# What a three-helix minibinder needs to hold the chaperone SicA

The target is the chaperone protein SicA from a Chlamydiota bacterium, possibly one domain of it; proteins of this family look after type III secretion components. The binder is an 82-residue minibinder.

Target sequence: MDRLKDLIAKLSRGEGPKDLESYLEDFVPNTLLKSNTLQEAYGVSRKEMSELYKKAYDYYQENRYDQSIVLFRFLVMLNPFVTKYWMGLGSSQQLLKQYEKALHSYAIWALLDGKNPAPHFQASECYAALANRVEGNKALKEALERTTNKPVYKQLREEVERCLQQQS

Starting design: MRRSRREIKEEIDRLFDEVFKLFTSRSPSSLSEEKKRIFIVLEVFYLFAEEFAESSDDPDVLEILLILLRKFTKLKKEFLKE

Computed backbone of the complex, before any changes:
């Protein structure tokens, strides 16, 4: 409990782990490519991760996006394989008009959840805000493909079609 | 011939933008599992680089950013490798 709060405080101030070089040397071969995580390396429990996520989500619900970003960023750094952390980070970044950063988060969301049209639609909104019509239309088409013959996505499909008609 | 932490971060930004553009040019389903994990690792490294670039004037920040640049360059090579 106190260890997690201390780590969060240090990273929020830009004070990374003291043995960062050792961590980065292991980052590719042992930590992420072998499905090991910083969460495992620091012994952060699932309960502690859930509590941190709830706090990030509460900040998001209170429209405190600068604070939710800090916590969602920390969550993805501890365990980058959890879809909802990237979704929360990207949504918070988009709402603060950090569109290029949001696009990076949505790219990982799309990678982790490859059949979901939502990250592609959110990416199209970011590209539209950046006045990038070419990539925006590409993202809308990626979203459209993932809604085809899936009744659960009917409402999203209609919105994507509306956006594509306006782009033409 | 000393590079500032901002100059090193800008080089990391350029390298990651190259990878990001290549990644977005193709379907996520076309990537091998290894390349998907490399891209996730690159994103996490990018978050570390952003965190340290936004931090105070700690003299160790420059050394950390140089380590990230070296690792990012190596990971980019692995990502582009066929």
């Amino acid at each position: 409990m106190d260890r997690l709060k201390d780590l969060i405080a240090k990273l929020s101030r830009g004070e990374g782990p003291k043995d960062l070089e050792s961590y980065l040397e292991d980052f590719v071969p042992n930590t992420l490519l072998k499905s090991n995580t910083l969460q495992e390396a620091y012994g952060v429990s699932r309960k502690e991760m859930s509590e941190l996520y709830k706090k990030a989500y509460d900040y998001y619900q209170e429209n405190r996006y600068d604070q939710s970003i800090v916590l969602f960023r920390f969550l993805v750094m501890l365990n980058p394989f959890v879809t909802k952390y990237w979704m929360g980070l990207g949504s918070s970044q988009q709402l603060l008009k950090q569109y290029e950063k949001a696009l990076h988060s949505y790219a990982i969301w799309a990678l982790l959840d490859g059949k979901n049209p939502a990250p592609h639609f959110q990416a199209s909104e970011c590209y539209a805000a950046l006045a990038n019509r070419v990539e925006g239309n590409k993202a809308l088409k990626e979203a459209l493909e993932r809604t085809t013959n899936k009744p659960v996505y009917k409402q999203l499909r209609e919105e994507v079609e509306r956006c594509l008609q306006q782009q033409s | 011939m000393r590079r500032s932490r901002r100059e090193i971060k800008e080089e990391i930004d350029r390298l990651f933008d190259e990878v990001f553009k290549l990644f977005t040019s193709r379907s996520p389903s076309s990537l091998s599992e290894e390349k998907k994990r490399i891209f996730i690792v690159l994103e996490v490294f990018y978050l570390f680089a952003e965190e340290f670039a936004e931090s105070s004037d700690d003299p160790d920040v420059l050394e950390i950013l140089l380590i990230l640049l070296r690792k990012f360059t190596k990971l980019k090579k692995e990502f582009l490798k066929e």

Both the structures and the affinity changes below are a computer model's predictions; nothing here was measured.

In the starting model, the binder's helix 2 did most of the work. I40, V44, L47 and F48 ran along a greasy groove lined by the target's P80, F81, I108, M77 and W86. Helix 1 laid F16, F20 and F23 against the target's H104, A107 and L111. Helix 3 met the target's first helices, with I64 and L68 on L20 and L24, and R70 and K71 paired with E25. Acids on helix 2 (E50, E51, E54) faced the target's K101 and R73, while E43 hydrogen-bonded to H104.

Each variant below is compared with the parent, meaning the best design up to that point.

## R37, V44 and F20: three points around the groove

The first variant combined R37->E on helix 2 with I67->Q on helix 3. It is expected to reduce affinity strongly, so the parent stayed. R37's side chain had hydrogen-bonded to the backbone of the target's L33, and I67 had rested on E21. The model found no dependable placement for the variant, so its new contacts can't be read. Reversing the charge at R37 probably cost that hydrogen bond, but I67->Q may share the blame.

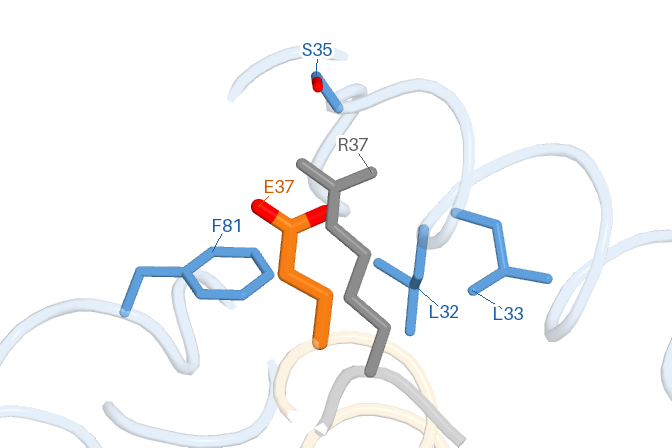
R37->E with the target's L32, L33, S35 and F81; the old side chain is gray, the new one orange and the target's residues blue. Dashes in these pictures mark polar contacts in a single prediction; only those that persist from model to model count as bonds in the text.

Next came V44->E, mid-helix 2, with S55->F at that helix's far end. This pair is also expected to reduce affinity strongly, and the parent was kept. V44 had nestled against the target's F27 and P80, while S55 only brushed R13 and G14. The binding mode was again unresolved. A likely factor is the charge that V44->E put into a nonpolar pocket.

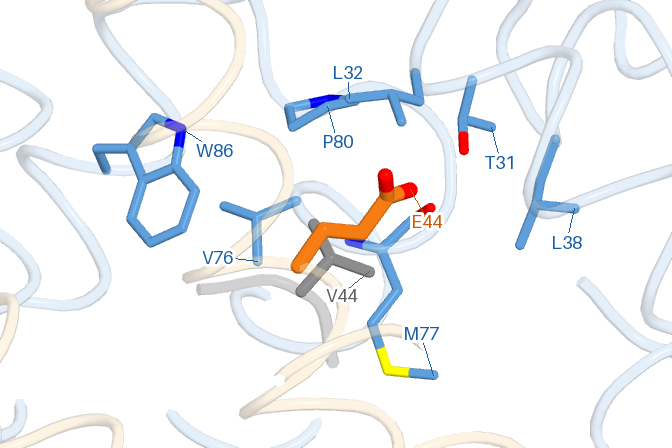
V44->E with the target's T31, L32, L38, V76, M77, P80 and W86.

A triple variant carried F20->Q on helix 1, R37->L on helix 2 and R70->K on helix 3. A large loss of affinity is expected, and the parent was unchanged. F20 had covered the target's L103, H104 and A107, and R70 had formed a salt bridge with E25. With no reliable placement, the three can't be separated, though a polar glutamine is probably a poor stand-in for phenylalanine on that surface.

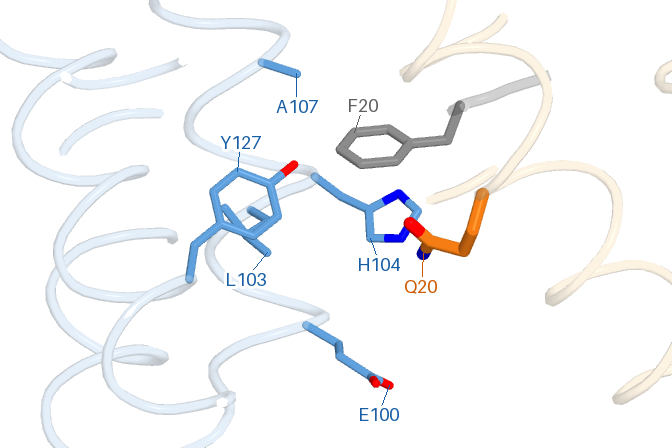
F20->Q, laid onto the earlier design's placement, with the target's E100, L103, H104, A107 and Y127.

## The R73 edge of helix 2

Here F23->L on helix 1 was paired with E51->F on helix 2. The variant is expected to enhance affinity, and it became the new parent. L23 kept F23's contacts with the target's A107 and L111. E51 gave up its salt bridge with R73, and F51 instead lay against L11 and F74. On helix 3, R70 lost its salt bridge with E25. A plausible reading is that new nonpolar contact outweighed the lost charge pairs, with E54 still bridging R73. The two substitutions were never tested apart.

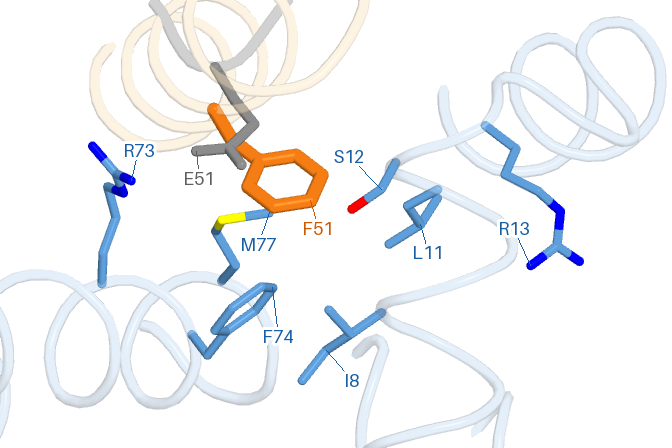
E51->F with the target's I8, L11, S12, R13, R73, F74 and M77.

On that parent, V44->I was combined with E54->A, one helix turn or more further along helix 2. The pair is expected to reduce affinity, so it was dropped. I44 moved off the target's F27 and P80 and onto L32, V76, M77 and W86, which looks like good company. A54, however, had no steady contact where E54 had bridged R73. Losing that charge pair may explain the result, but the variant doesn't isolate it.

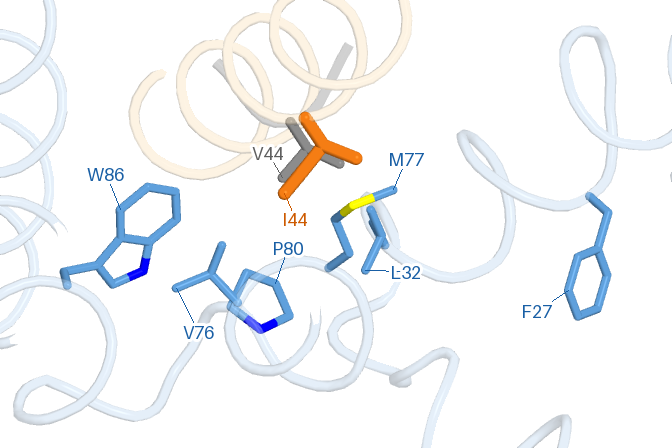
V44->I with the target's F27, L32, V76, M77, P80 and W86.

## The helix 1–2 loop and the ends of helix 2

S29->Y in the loop and V41->I on helix 2 were tried together, and they are expected to reduce affinity. The parent stood. Residue 29 had no steady target contact before or after. I41 settled on the target's L32, where V41 had only grazed V28. Elsewhere, P28 came away from H120 and V44 from F27. The local contacts don't explain the loss.

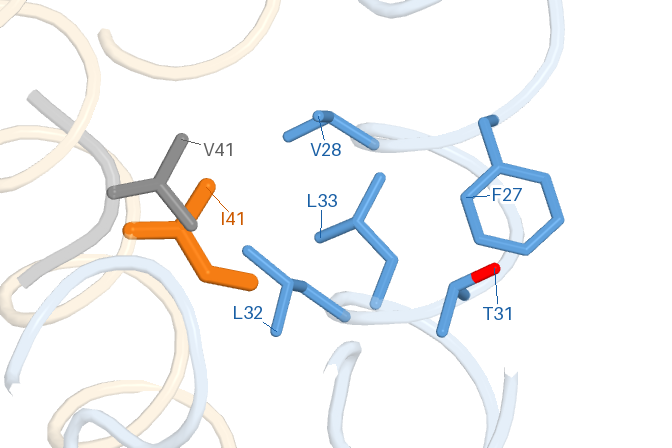
V41->I with the target's F27, V28, T31, L32 and L33.

Another loop variant joined P28->Q to S55->L. Reduced affinity is expected here too, and the parent was retained. P28 had sat against the target's H120, whereas Q28 shifted to L111. Residue 55 merely skimmed S12 either way. L47 also lost L89, and F52 lost L20, even as R70 and K71 regained E25. Polar glutamine may suit L111 poorly, though S55->L was present as well.

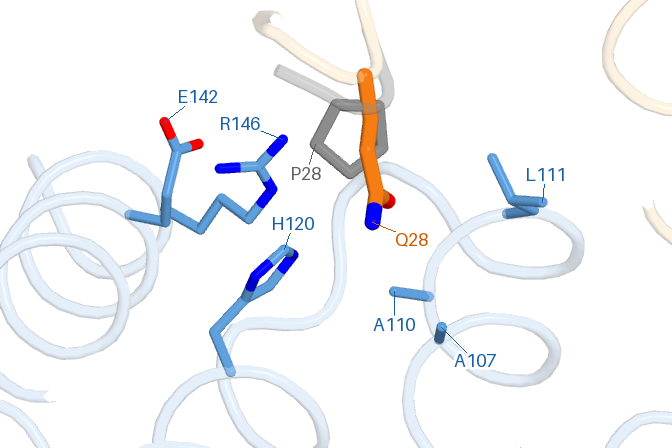
P28->Q with the target's A107, A110, L111, H120, E142 and R146.

F16->Y on helix 1 came with S55->H on helix 2, and affinity is expected to stay about the same. The parent was not replaced. Y16 held its place on the target's H104, probably because it is still aromatic. H55 brushed R73 rather than S12, another marginal contact at the edge.

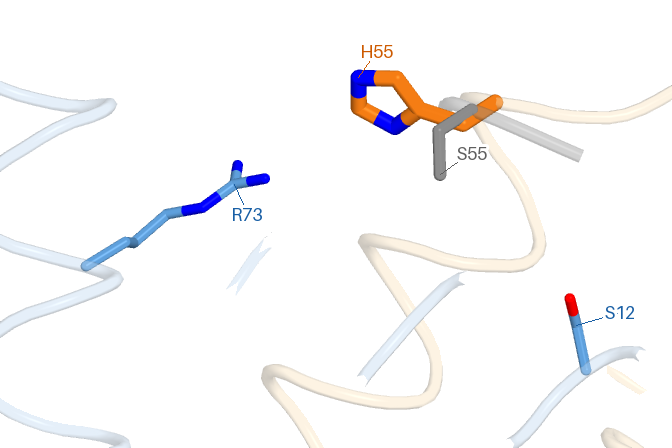
S55->H with the target's S12 and R73.

## The middle of helix 2: L47, I40, F48 and K36

The next variant held L47->G and E54->Q, and it is expected to reduce affinity strongly; the parent carried on. L47 had filled a pocket formed by the target's R73, V76, M77, W86 and L89, but G47 just touched R73. Q54 lost the salt bridge with R73. Removing the whole leucine side chain probably left that pocket poorly filled, although the neutral glutamine could have contributed.

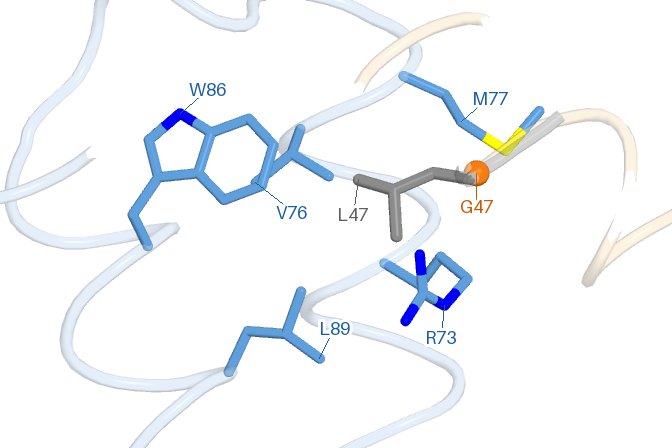
L47->G with the target's R73, V76, M77, W86 and L89.

I40->L and F48->Y, both on helix 2, were then combined. The variant is expected to reduce affinity and was not adopted. L40 kept the target's F81 and I108 but lost P80. Y48 kept L38 and M77, added L24, and its side chain hydrogen-bonded to M77's backbone. Against that, L23 lost L111, P28 lost H120, and R37 lost its hydrogen bond to S35. With gains and losses this mixed, the contacts give no clear reason.

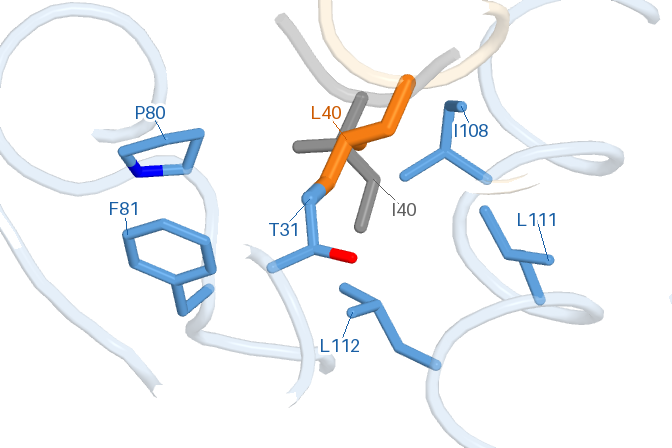
I40->L with the target's T31, P80, F81, I108, L111 and L112.

Near the start of helix 2, E34->W was joined by K36->F. Affinity is expected to fall strongly, and the parent remained. Residue 34 had no steady target contact in either form. F36 reached the target's L112 as well as L111, which K36 already touched. But the whole binder shifted, with P28 leaving H120, F45 leaving V28, and R37 losing its bond to S35. The extra greasy contact apparently didn't pay for that shift.

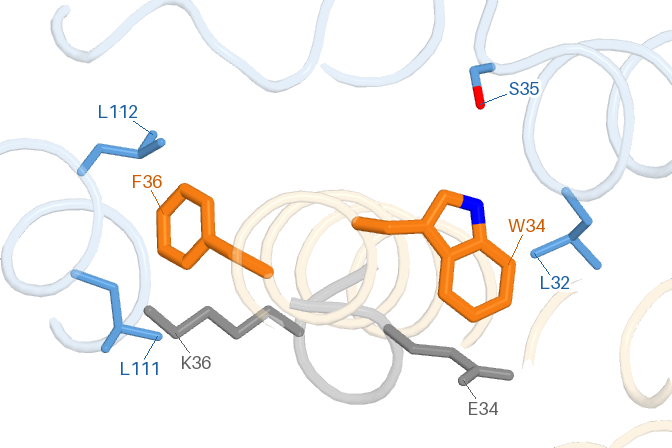
K36->F and E34->W with the target's L32, S35, L111 and L112.

## The helix 1 stripe, and V44 again

Two helix 1 positions changed at once in F20->K with L23->K. The pair is expected to reduce affinity strongly, and the parent was untouched. F20 had covered the target's L103, H104 and A107, and L23 had covered A107 and L111. The model gave no trustworthy placement. Two positive charges facing a largely nonpolar strip are the probable problem.

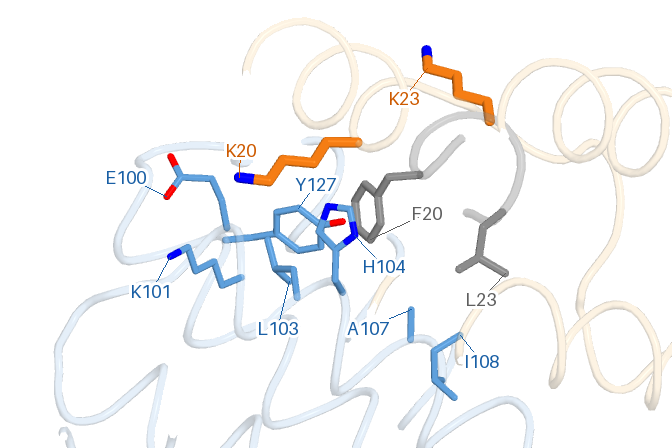
F20->K and L23->K, laid onto the earlier design's placement, with the target's E100, K101, L103, H104, A107, I108 and Y127.

V44->S on helix 2, S56->T in the following loop and I64->V on helix 3 formed another triple. It too is expected to reduce affinity strongly, and it was set aside. V44 had rested on the target's F27 and P80, and I64 on E21, while S56 had no steady contact. The variant's binding mode was unresolved. Serine is smaller and more polar than valine, which may have hurt the pocket, but I64->V is not excluded.

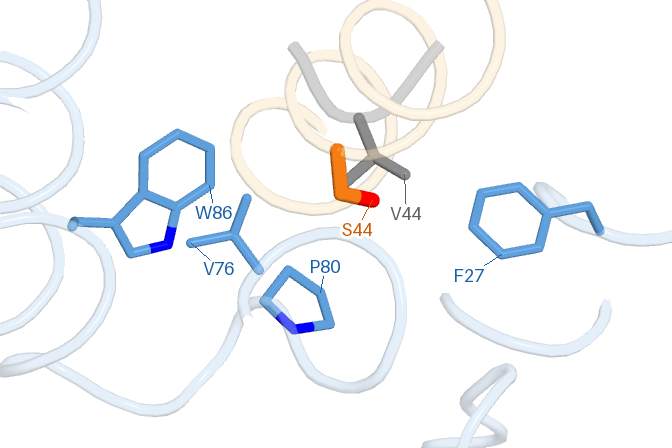
V44->S with the target's F27, V76, P80 and W86.

## Helix 3 beside E25

D17->E on helix 1 was combined with L68->Y and L75->E on helix 3. The variant is expected to enhance affinity, and it became the parent. Y68 kept L68's contacts with the target's L24 and E25 and added P29. K71 formed a salt bridge with E25. E17 ended up near E100, a like charge that should not help, and residue 75 had no steady contact before or after. The larger aromatic at 68 is the likeliest contributor, though it wasn't tested alone.

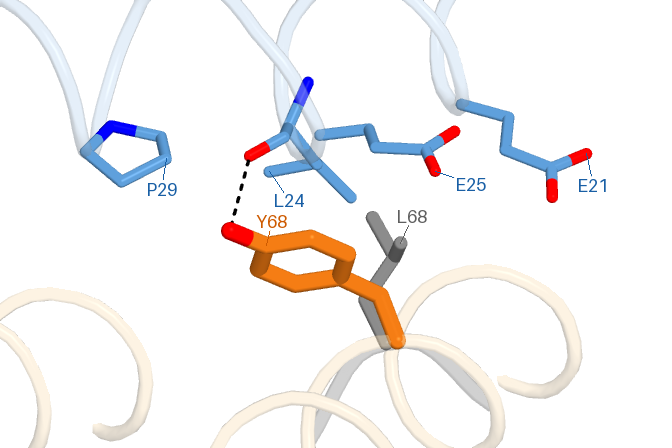
L68->Y with the target's E21, L24, E25 and P29.

## H104, A107 and the basic pair R73 and K101

On the new parent, helix 2 took F39->M, E43->D and E54->N. The triple is expected to reduce affinity strongly, so the parent held. E43 had hydrogen-bonded to the target's H104 and lain over I108, E54 had bridged R73, and F39 had lightly touched I108 and L111. No dependable placement emerged. Asparagine can't supply E54's negative charge, and that may be part of the loss.

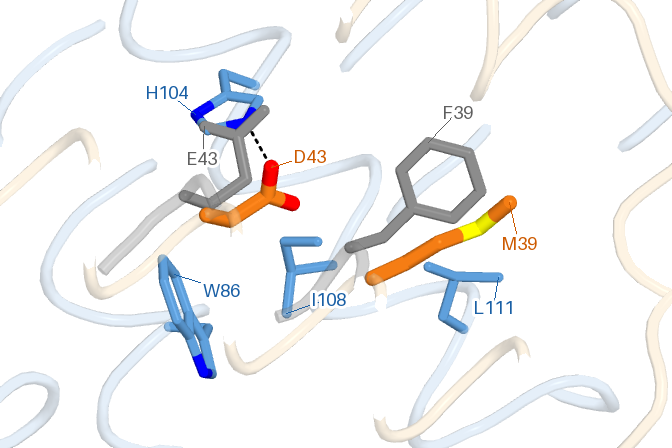
E43->D and F39->M with the target's W86, H104, I108 and L111.

L23->A on helix 1 was tested with E54->D on helix 2. It is expected to reduce affinity, and the parent was kept. A23 lost the target's A107 and L111, while D54 preserved the salt bridge with R73. F20 and F39 picked up A107, evidently without making up the difference. The short alanine is therefore the more likely cause, if not a proven one.

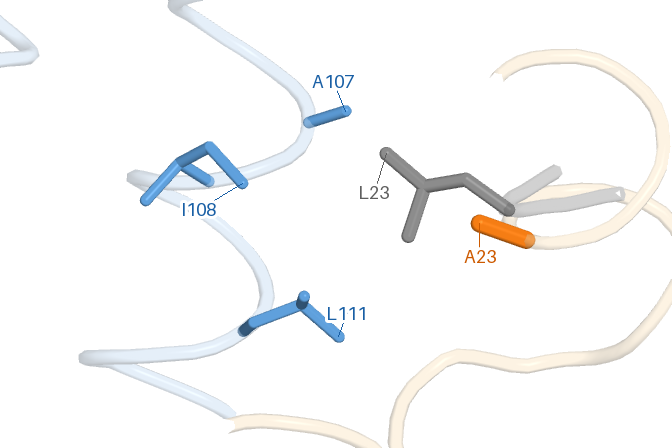
L23->A with the target's A107, I108 and L111.

L15->I on helix 1 and E50->D on helix 2 were paired next. The variant is expected to enhance affinity, and it replaced the parent. Residue 15 had no steady target contact either way. E50 had bridged the target's R73 and K101, yet D50 only grazed them. Y46 gained H104, and F48 lost L38. The contacts don't account for the gain.

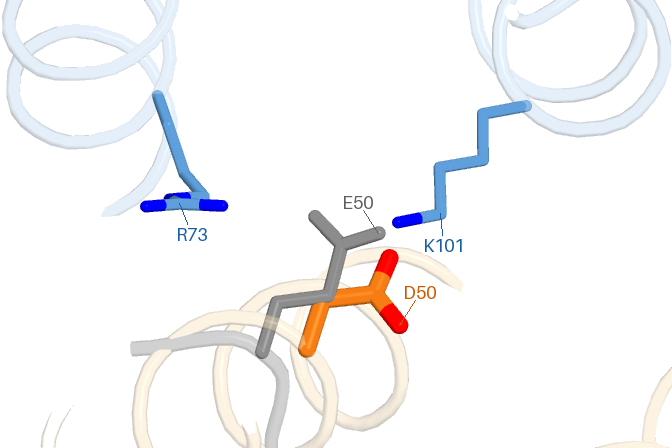
E50->D with the target's R73 and K101.

That last variant was the best overall, and its affinity is expected to be far higher than the starting design's. It carries L15->I, D17->E, F23->L, E50->D, E51->F, L68->Y and L75->E.

Final design: MRRSRREIKEEIDRIFEEVFKLLTSRSPSSLSEEKKRIFIVLEVFYLFADFFAESSDDPDVLEILLIYLRKFTKEKKEFLKE

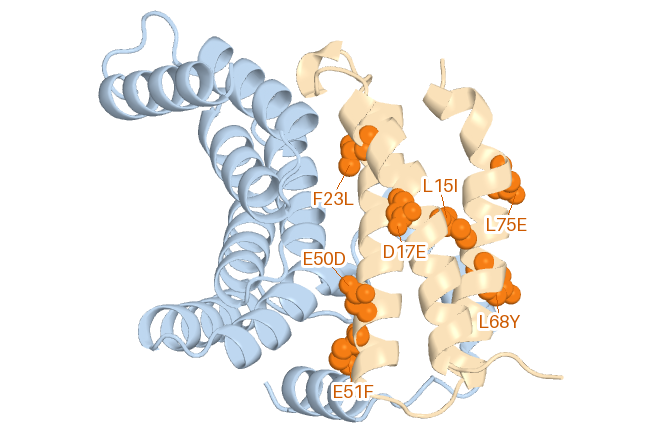
The whole final complex, with the target pale blue, the binder pale orange and the side chains that differ from the start shown as orange spheres.

## What this target wants from a binder

The predictions favor a nonpolar core on helix 2. V44 and L47 sit at its center, against the target's L32, P80, V76, W86 and L89. Charged or polar replacements at V44 came with large predicted losses, and so did glycine at L47. Even V44->I did not help in the company of E54->A. I40 and F48 also belong to this core, and the one variant that altered both was expected to bind less well.

On helix 1, the model favors a large aromatic at F20, over L103 and H104, and a medium-sized nonpolar side chain at L23, over A107 and L111. Lysine at both positions together looked very poor, and alanine at 23 lost its contacts. Position 16 seems to accept either phenylalanine or tyrosine against H104.

Charge matters at the rim. An acid at position 54 can pair with R73, and every variant that neutralized it was expected to lose affinity, though always alongside other changes. Aspartate kept the bridge. E43 is worth keeping for H104, and R37 for its hydrogen bonds near L33 and S35, with the same caveat about combined edits. Not every acid is needed: the best design has phenylalanine at 51, lying on L11, S12 and R73, and a shorter acid at 50.

On helix 3, a tyrosine at 68 suits the mixed surface of E21, L24 and E25, where it offers both an aromatic ring and a hydrogen bond to E25.

What to avoid, by these predictions, is polarity or charge in the groove, lost bulk at L47 or L23, and added bulk near K36, where the variant with two new aromatics shifted the whole binder. Position 55 touched the target only lightly in every variant that could be read, so it offers little to build on. Since nearly every verdict rests on combined substitutions, single changes at 51, 68 and 50 would be the most informative ones to test next.